Client: My target is a Glyoxalase/Bleomycin resistance protein/Dihydroxybiphenyl dioxygenase from Pezizomycotina.

Target sequence: MASPSSYPPGTHHVPPPRASSPATANFRLNHLMLRITNPEASLRFYNDFLGLHTIFVFNTGAWTIYYLGPPSVSMSELGTASGLLELYHIPGHLDAYKNGNENGGEGFGHIGFTVPDVENALQRAAEFGFKVIKPLGENGVETMGVPSFVKDEDVVEGYKFVFRQLAFVVDPDGYWVELVPQVVRSPSN

Starting nanobody, numbered sequentially: QVKLQESGGGLVQPGESLTLSCAVSVRISDLRSVGWYRQAPGKQREMVASILKDGSTIYLDSVKGRFTVSRDNTKNTVKLQMNSLKPEDTAIYYCNAFRLESGRLYDYWGQGTQVTVSS

Predicted structure:
Amino acid sequence: MASPSSYPPGTHHVPPPRASSPATANFRLNHLMLRITNPEASLRFYNDFLGLHTIFVFNTGAWTIYYLGPPSVSMSELGTASGLLELYHIPGHLDAYKNGNENGGEGFGHIGFTVPDVENALQRAAEFGFKVIKPLGENGVETMGVPSFVKDEDVVEGYKFVFRQLAFVVDPDGYWVELVPQVVRSPSN
Amino acid sequence: QVKLQESGGGLVQPGESLTLSCAVSVRISDLRSVGWYRQAPGKQREMVASILKDGSTIYLDSVKGRFTVSRDNTKNTVKLQMNSLKPEDTAIYYCNAFRLESGRLYDYWGQGTQVTVSS
């Protein structure tokens, strides 16, 4: 059995504010990288459906990099931006990539986009033919990205309150993409 | 393996109705989603209607109010009632299901059934 957490379940624990450190001044989480099998399909998903744009494409000679980001970000701004997505298309790799959620997780889980209207985004997913794996309002451990030994009854209502506000779609390679409202209501409020 | 067999397609005139049916070889309650996609010549495949495990439905905006997706868990069938058909509804309609099994998505497709709406 896993050791219990010292944090009370079902509410947000909000630590005290942390003072900025000169040692990490101007550090930022800049980008994530995913391996893809079909660039046209991925660009349709991330650019056309989710509103990113291709900042650059770079052919290394062995594979091609598609570097995506918000429409406002140019190549000269890469060093100060956040929210960038790097896609590797490796010719000759024919097998599907693992999405990280198999068998209760192999490290990677999902990426998230905050959107103003999750239901509208789900309706747009239908227009594009993309799969919705979790609708708003649903709870169930099978879409929480946890091992199969975690049962629905093990998950407290405080988390289920939050989880009902979230949705998931899947990209062309099977990676999970969370759609998050720009305001998520807390169970303690 | 999940097998999906569609039936009910055909040629109709504008304004008429059709019911598509899909026989599913497993318990529908074991599936994350069941539903219908369509693909017209020269166009991308689009989701027409889907029923998720919790019973919620998602419809393509252009078919809302005209099409109704339903499932019968006892008979393991999925139906698409298509009313007020228009020429732009002409396409091959595919039954689709997927399951989520220990975090892995398995996607299943029927062979498709042609719906043609002519004037």

Consultant: All structures and binding effects here are computed estimates, untested by experiment.

Client: The first variant has R32N and G103N. R32 in CDR1 forms salt bridges with target E138 and E142, hydrogen-bonds to the I133 backbone, and touches I133 and T143. G103 in CDR3 makes a backbone hydrogen bond to target N99. I need a binder at least as good as the start. Does this clear that bar?

Consultant: No, it is predicted to fall far short, with no reliable binding pose. Asparagine lacks arginine's charge and reach, and may also restrict the loop where glycine was. Either mutation could be responsible. The start remains the baseline.

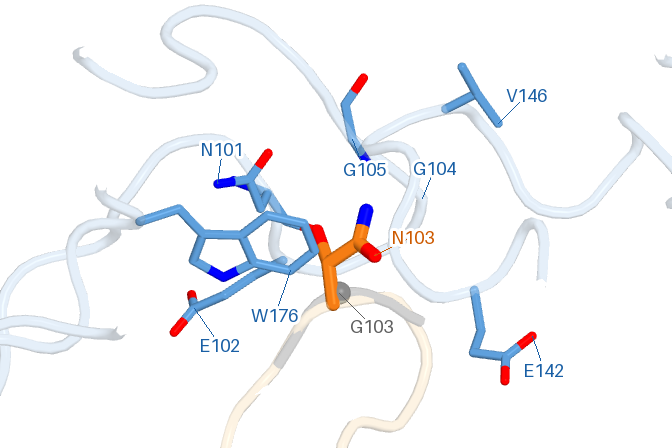
G103N near target N101, E102 and W176, with the old side chain gray, the new one orange and target residues blue. The close-ups each come from a single predicted structure, whose polar contacts are dashed; only those that persist from model to model count as bonds in the text.

Client: K53 in CDR2 forms a salt bridge with target E142. What impact does K53R have on binding strength?

Consultant: Predicted binding strength decreases, and the pose becomes uncertain, so we keep lysine. The charge is unchanged, which suggests that arginine's broader tip fits this acidic site less well.

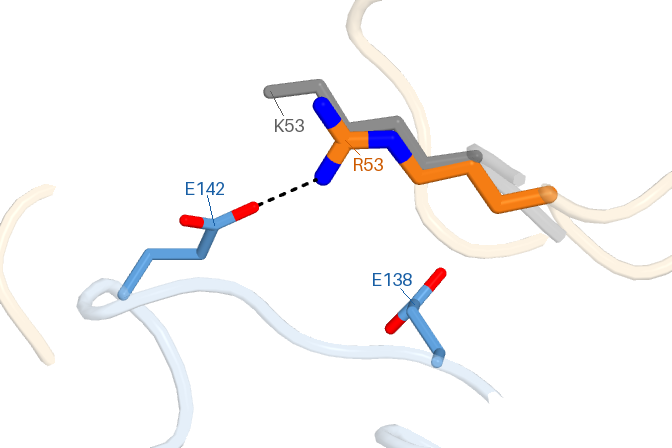
K53R with target E138 and E142.

Client: I58 in CDR2 rests against target V132, and G103 has its backbone bond to target N99. Does I58V with G103V raise binding?

Consultant: It doesn't; it lowers predicted binding sharply, leaving no trustworthy pose. Valine shortens the hydrophobic contact at 58 and adds a branched side chain at 103. Both variants replacing G103 fare badly, hinting that the loop needs glycine, though neither isolates it.

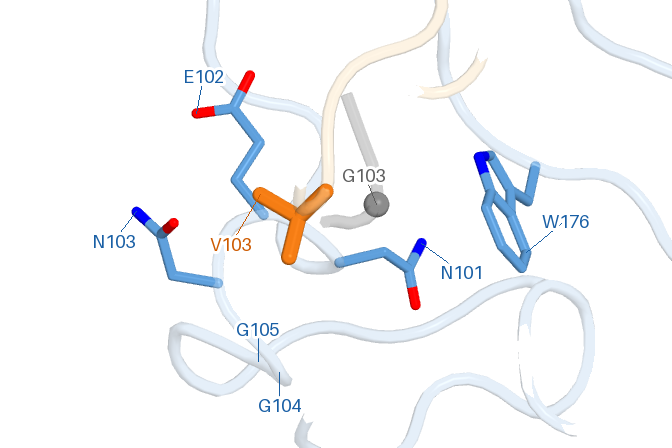
G103V overlaid on the baseline pose, near target N101, E102, N103 and W176.

Client: D54 in CDR2 lies against target E138, a like charge. S102 in CDR3 bonds backbone to backbone with target N103. Is a variant with D54N and S102T at least as good as the baseline?

Consultant: Yes, it roughly matches it in the predictions. N54 still touches E138, and T102 keeps the backbone bond, which needs no particular side chain. Removing the repulsion brings no evident gain in this pairing, and the baseline stands.

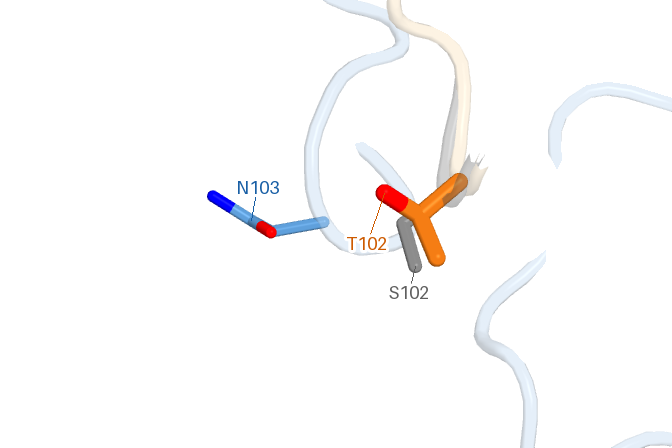
S102T with target N103.

Client: Next come K53R, F98W, L100N and D107N. K53 pairs with target E142. In CDR3, F98 contacts target K131 and I133, L100 contacts W176, and D107 forms a salt bridge with K131. How does binding change?

Consultant: Computed binding drops steeply, and the model cannot place the binder reliably. K53R is already unfavorable alone. The others enlarge a contacting ring, turn a hydrophobic contact polar and remove a charge pair, so any could add to the loss.

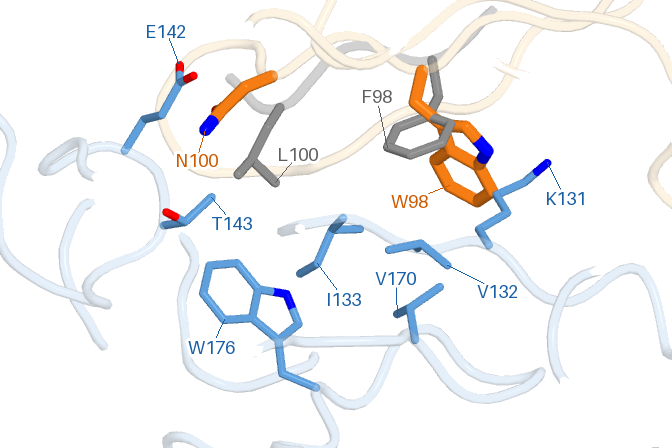
F98W and L100N overlaid on the baseline pose, near target K131, I133 and W176.

Client: In CDR2, S56 only grazes target P135, and Y59 has no consistent target contact. Do S56I and Y59N raise binding?

Consultant: They don't; they lower predicted binding, and the pose is unresolved. The old contacts offer little explanation. Y59 may support the nanobody's own structure, or isoleucine may fit poorly at 56.

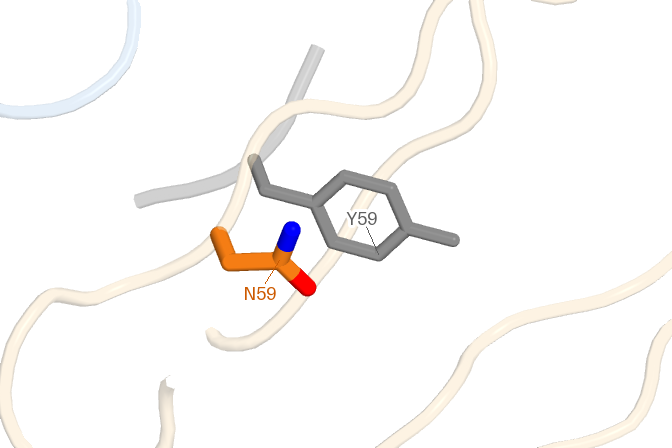
Y59N, with no target residue close enough to be drawn.

Client: Consider K53V, D54Y, R104E and D107S. K53, R104 in CDR3, and D107 form salt bridges with target E142, E102 and K131, respectively, while D54 sits against target E138. Does this variant at least equal the baseline?

Consultant: No, it is predicted to be much weaker, with no dependable pose. The mutations remove the charges behind those bridges, and E104 would face another glutamate. Lost charge complementarity is a likely cause, although the bulky Y54 could contribute.

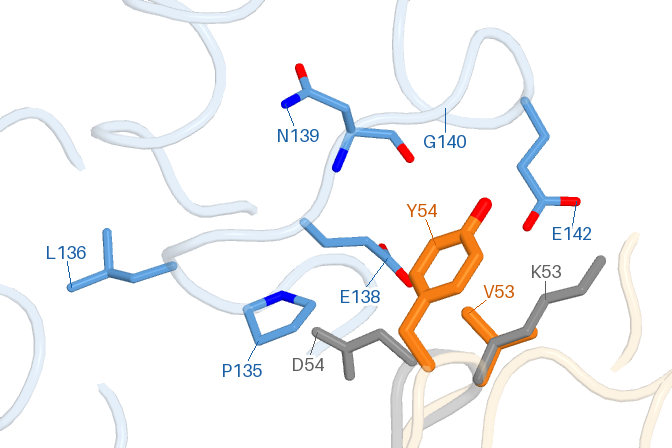
D54Y and K53V overlaid on the baseline pose, near target P135, E138 and E142.

Client: What is the impact of V34T, E101R, S102G and L105I? V34 in CDR1 and E101 in CDR3 make no lasting target contact. S102 has its backbone bond to target N103, and L105 in CDR3 touches target V170.

Consultant: Predicted binding is essentially unaffected. T34 and R101 stay off the target, and G102 keeps the backbone bond. I105 touches target V170 and G174, and framework Q44 gains a hydrogen bond to target R44. The interface seems largely preserved, though opposing effects could cancel. The baseline stays.

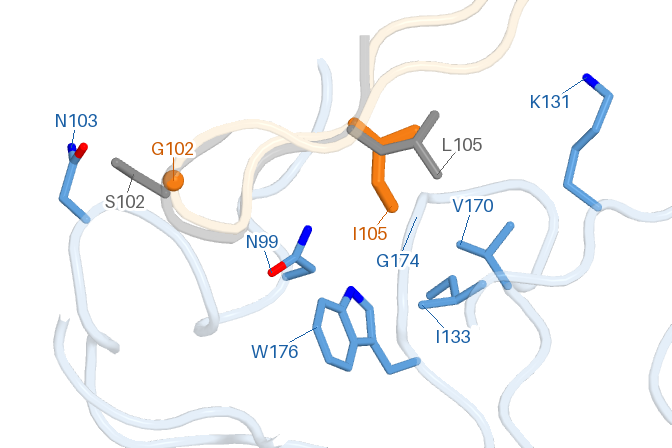
L105I and S102G near target N103, V170 and G174.

Client: R104 lies against target E102 and forms a salt bridge with it. Does R104L alone raise binding?

Consultant: It doesn't; modelled binding falls heavily, and no convincing pose emerges. Leucine cannot pair with glutamate, so that bridge probably helps anchor CDR3 in this baseline.

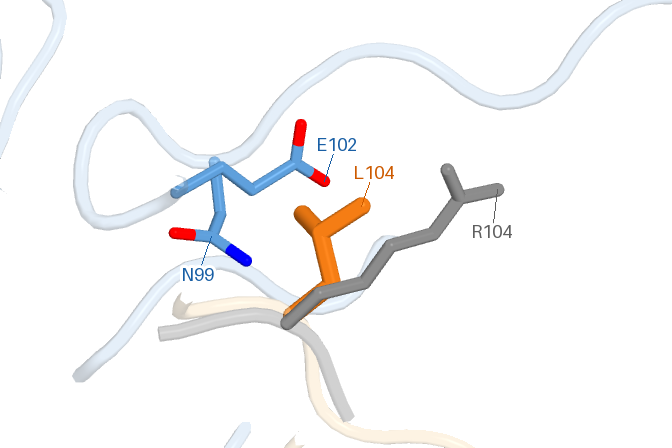
R104L overlaid on the baseline pose, with target N99 and E102.

Client: L52 in CDR2 contacts target V132 and P135, and L105 contacts target V170. Does a variant with L52F and L105V meet my bar?

Consultant: Yes, and it is predicted to surpass the baseline by a wide margin. F52 keeps both contacts, while V105 only brushes target I133 and V170. In the framework, Y37 gains a hydrogen bond to target K131, and E46 meets target E127. The ring may cover the hydrophobic patch better, or the smaller valine may let the binder settle; their shares cannot be separated. This becomes the baseline.

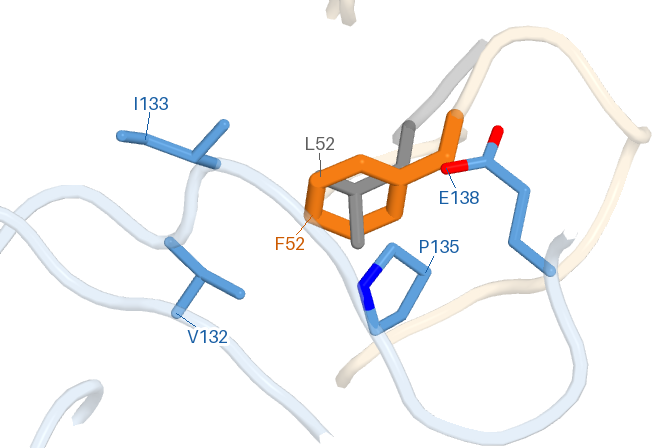
L52F with target V132, I133, P135 and E138.

Client: From there, take F52L, K53R, I58V and F98R. F52 touches target V132 and P135, K53 pairs with E142, I58 touches L122 and V132, and F98 touches K131 and I133. What happens to binding strength?

Consultant: It decreases greatly in the predictions, with no credible pose, so the baseline holds. This variant shrinks hydrophobic side chains, repeats the unfavorable K53R and puts a positive charge near target K131. Any of these could matter.

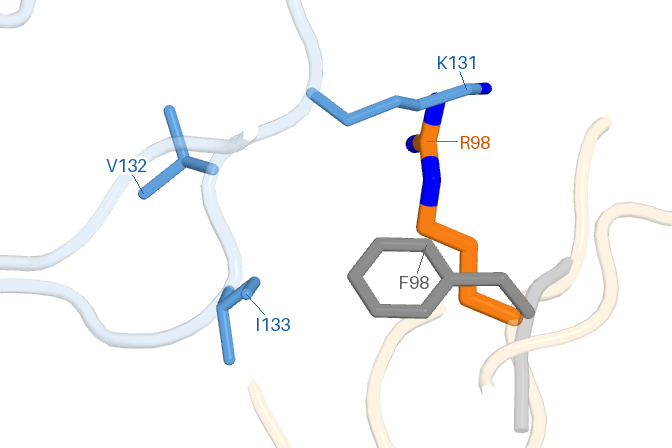
F98R overlaid on the baseline pose, with target K131, V132 and I133.

Client: S102 still bonds through its backbone to target N103. Does S102G by itself raise binding?

Consultant: It does, according to the predictions, and it joins the baseline. G102 bonds to the backbones of both E102 and N103 on the target. Around target K131, binder V105 and D107 gain close contact, while Y37 and N96 lose their hydrogen bonds. Glycine's flexibility probably helps the backbones align. The earlier variant containing S102G was flat, so the benefit may depend on the surrounding residues.

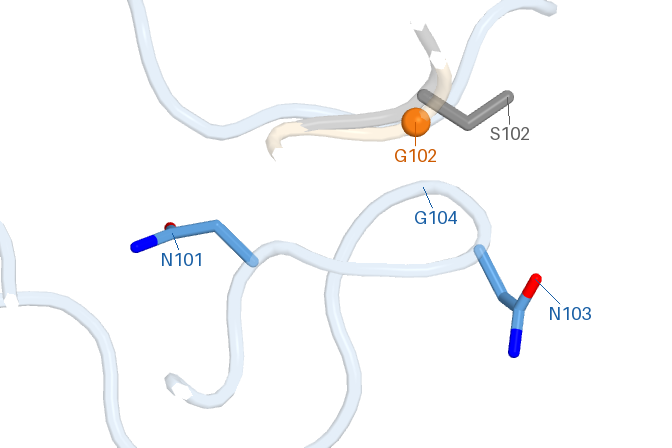
S102G with target N101, N103 and G104.

Client: D30 in CDR1 has no regular target contact, and S56 skims target P135. Is a variant with D30S and S56N at least as good as this baseline?

Consultant: Yes, the predictions put it about level. S30 stays off the target, and N56 sits more fully against P135. Binder N96 regains its bond to target K131, while D107 loses some contact there. These shifts seem too small to matter, and neither mutation is adopted from this variant.

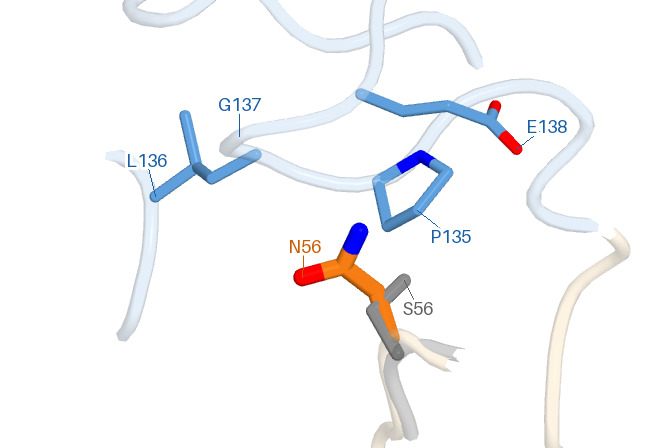
S56N with target P135, L136, G137 and E138.

Client: What impact do F52W, K53Y, D54R and G102R have? F52 contacts target V132 and P135, and K53 pairs with E142. D54 now makes a backbone hydrogen bond to target E138 despite their like charges, and G102 bonds to the target's E102 and N103 backbones.

Consultant: Predicted binding strength decreases substantially, and the baseline stays. W52 keeps P135 but loses V132, Y53 has no stable contact, and R102 merely skirts the target loop. R54 forms a salt bridge with target D152 rather than E138, and binder R32 loses its bridge to E138. The larger side chains probably displace the binder, costing more than the new bridge returns.

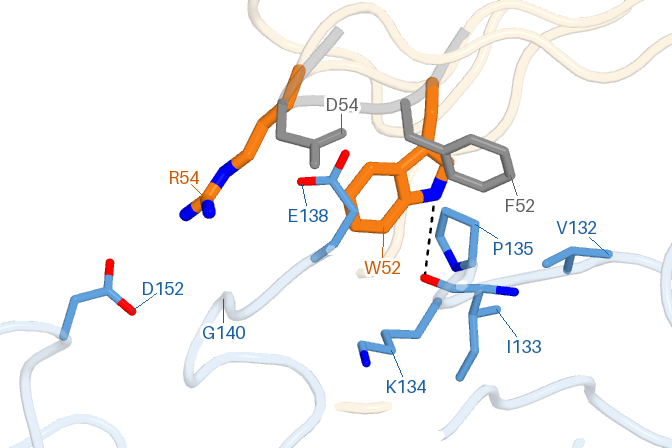
F52W and D54R near target V132, P135, E138 and D152.

Client: Now take D30S, S33A, D54S and S56N. D30 and S33 in CDR1 have no persistent target contacts, D54 lies against target E138 with its backbone bond, and S56 lightly touches target P135. Does this raise binding?

Consultant: It does; predicted binding improves, and these mutations are kept. S54 hydrogen-bonds to E138, and N56 to the target's L136 backbone, while S30 and A33 stay off the target. F52 gains contact with target I133, I58 reaches P135, and Y37 bonds to K131 again. R104 and D107 lose some contact with target E102 and K131, respectively.

Since D30S and S56N were neutral together, S33A or D54S probably makes the difference, perhaps in concert with them. A small hydroxyl may suit E138, but the earlier flat result with D54N suggests that removing the charge is not the whole story.

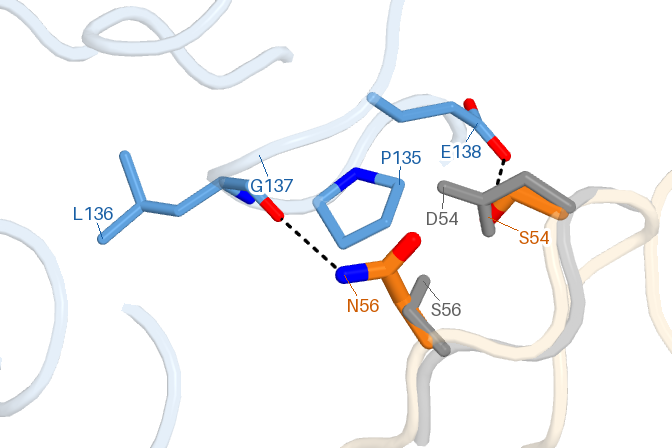
D54S and S56N with target P135, L136, G137 and E138.

Client: Which design is best overall?

Consultant: That last variant, carrying D30S, S33A, L52F, D54S, S56N, S102G and L105V. It is predicted to bind far better than the start, with a confidently modelled interface.

Final sequence: QVKLQESGGGLVQPGESLTLSCAVSVRISSLRAVGWYRQAPGKQREMVASIFKSGNTIYLDSVKGRFTVSRDNTKNTVKLQMNSLKPEDTAIYYCNAFRLEGGRVYDYWGQGTQVTVSS

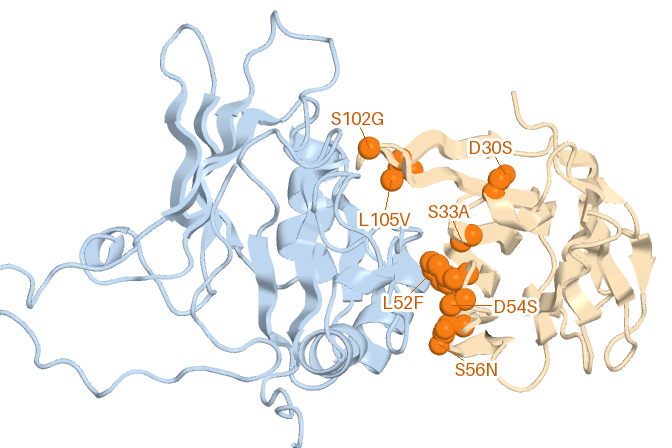
The whole final complex, with the target pale blue, the binder pale orange and side chains that differ from the start as orange spheres.

Client: What does this target want from a binder?

Consultant: The predictions favor hydrophobic cover over target V132, I133 and P135, supplied by binder F52, I58 and F98. L100 meets target W176, V105 meets V170, and framework M47 and L60 lie against A126.

They also favor complementary charges: binder R32 facing target E138 and E142, lysine rather than arginine at 53, and D107 facing K131. Small polar residues at binder 54 and 56 can hydrogen-bond to the target's L136 to E138 loop, while glycines at 102 and 103 suit backbone bonding around target N99, E102 and N103.

The predictions argue against removing those charges, crowding positions 52 to 54 with still larger side chains, or replacing G103, though much of that evidence comes from combined mutations. They also favor keeping R104: leucine there is costly in the starting design, even though its bridge to target E102 is not evident in the final model.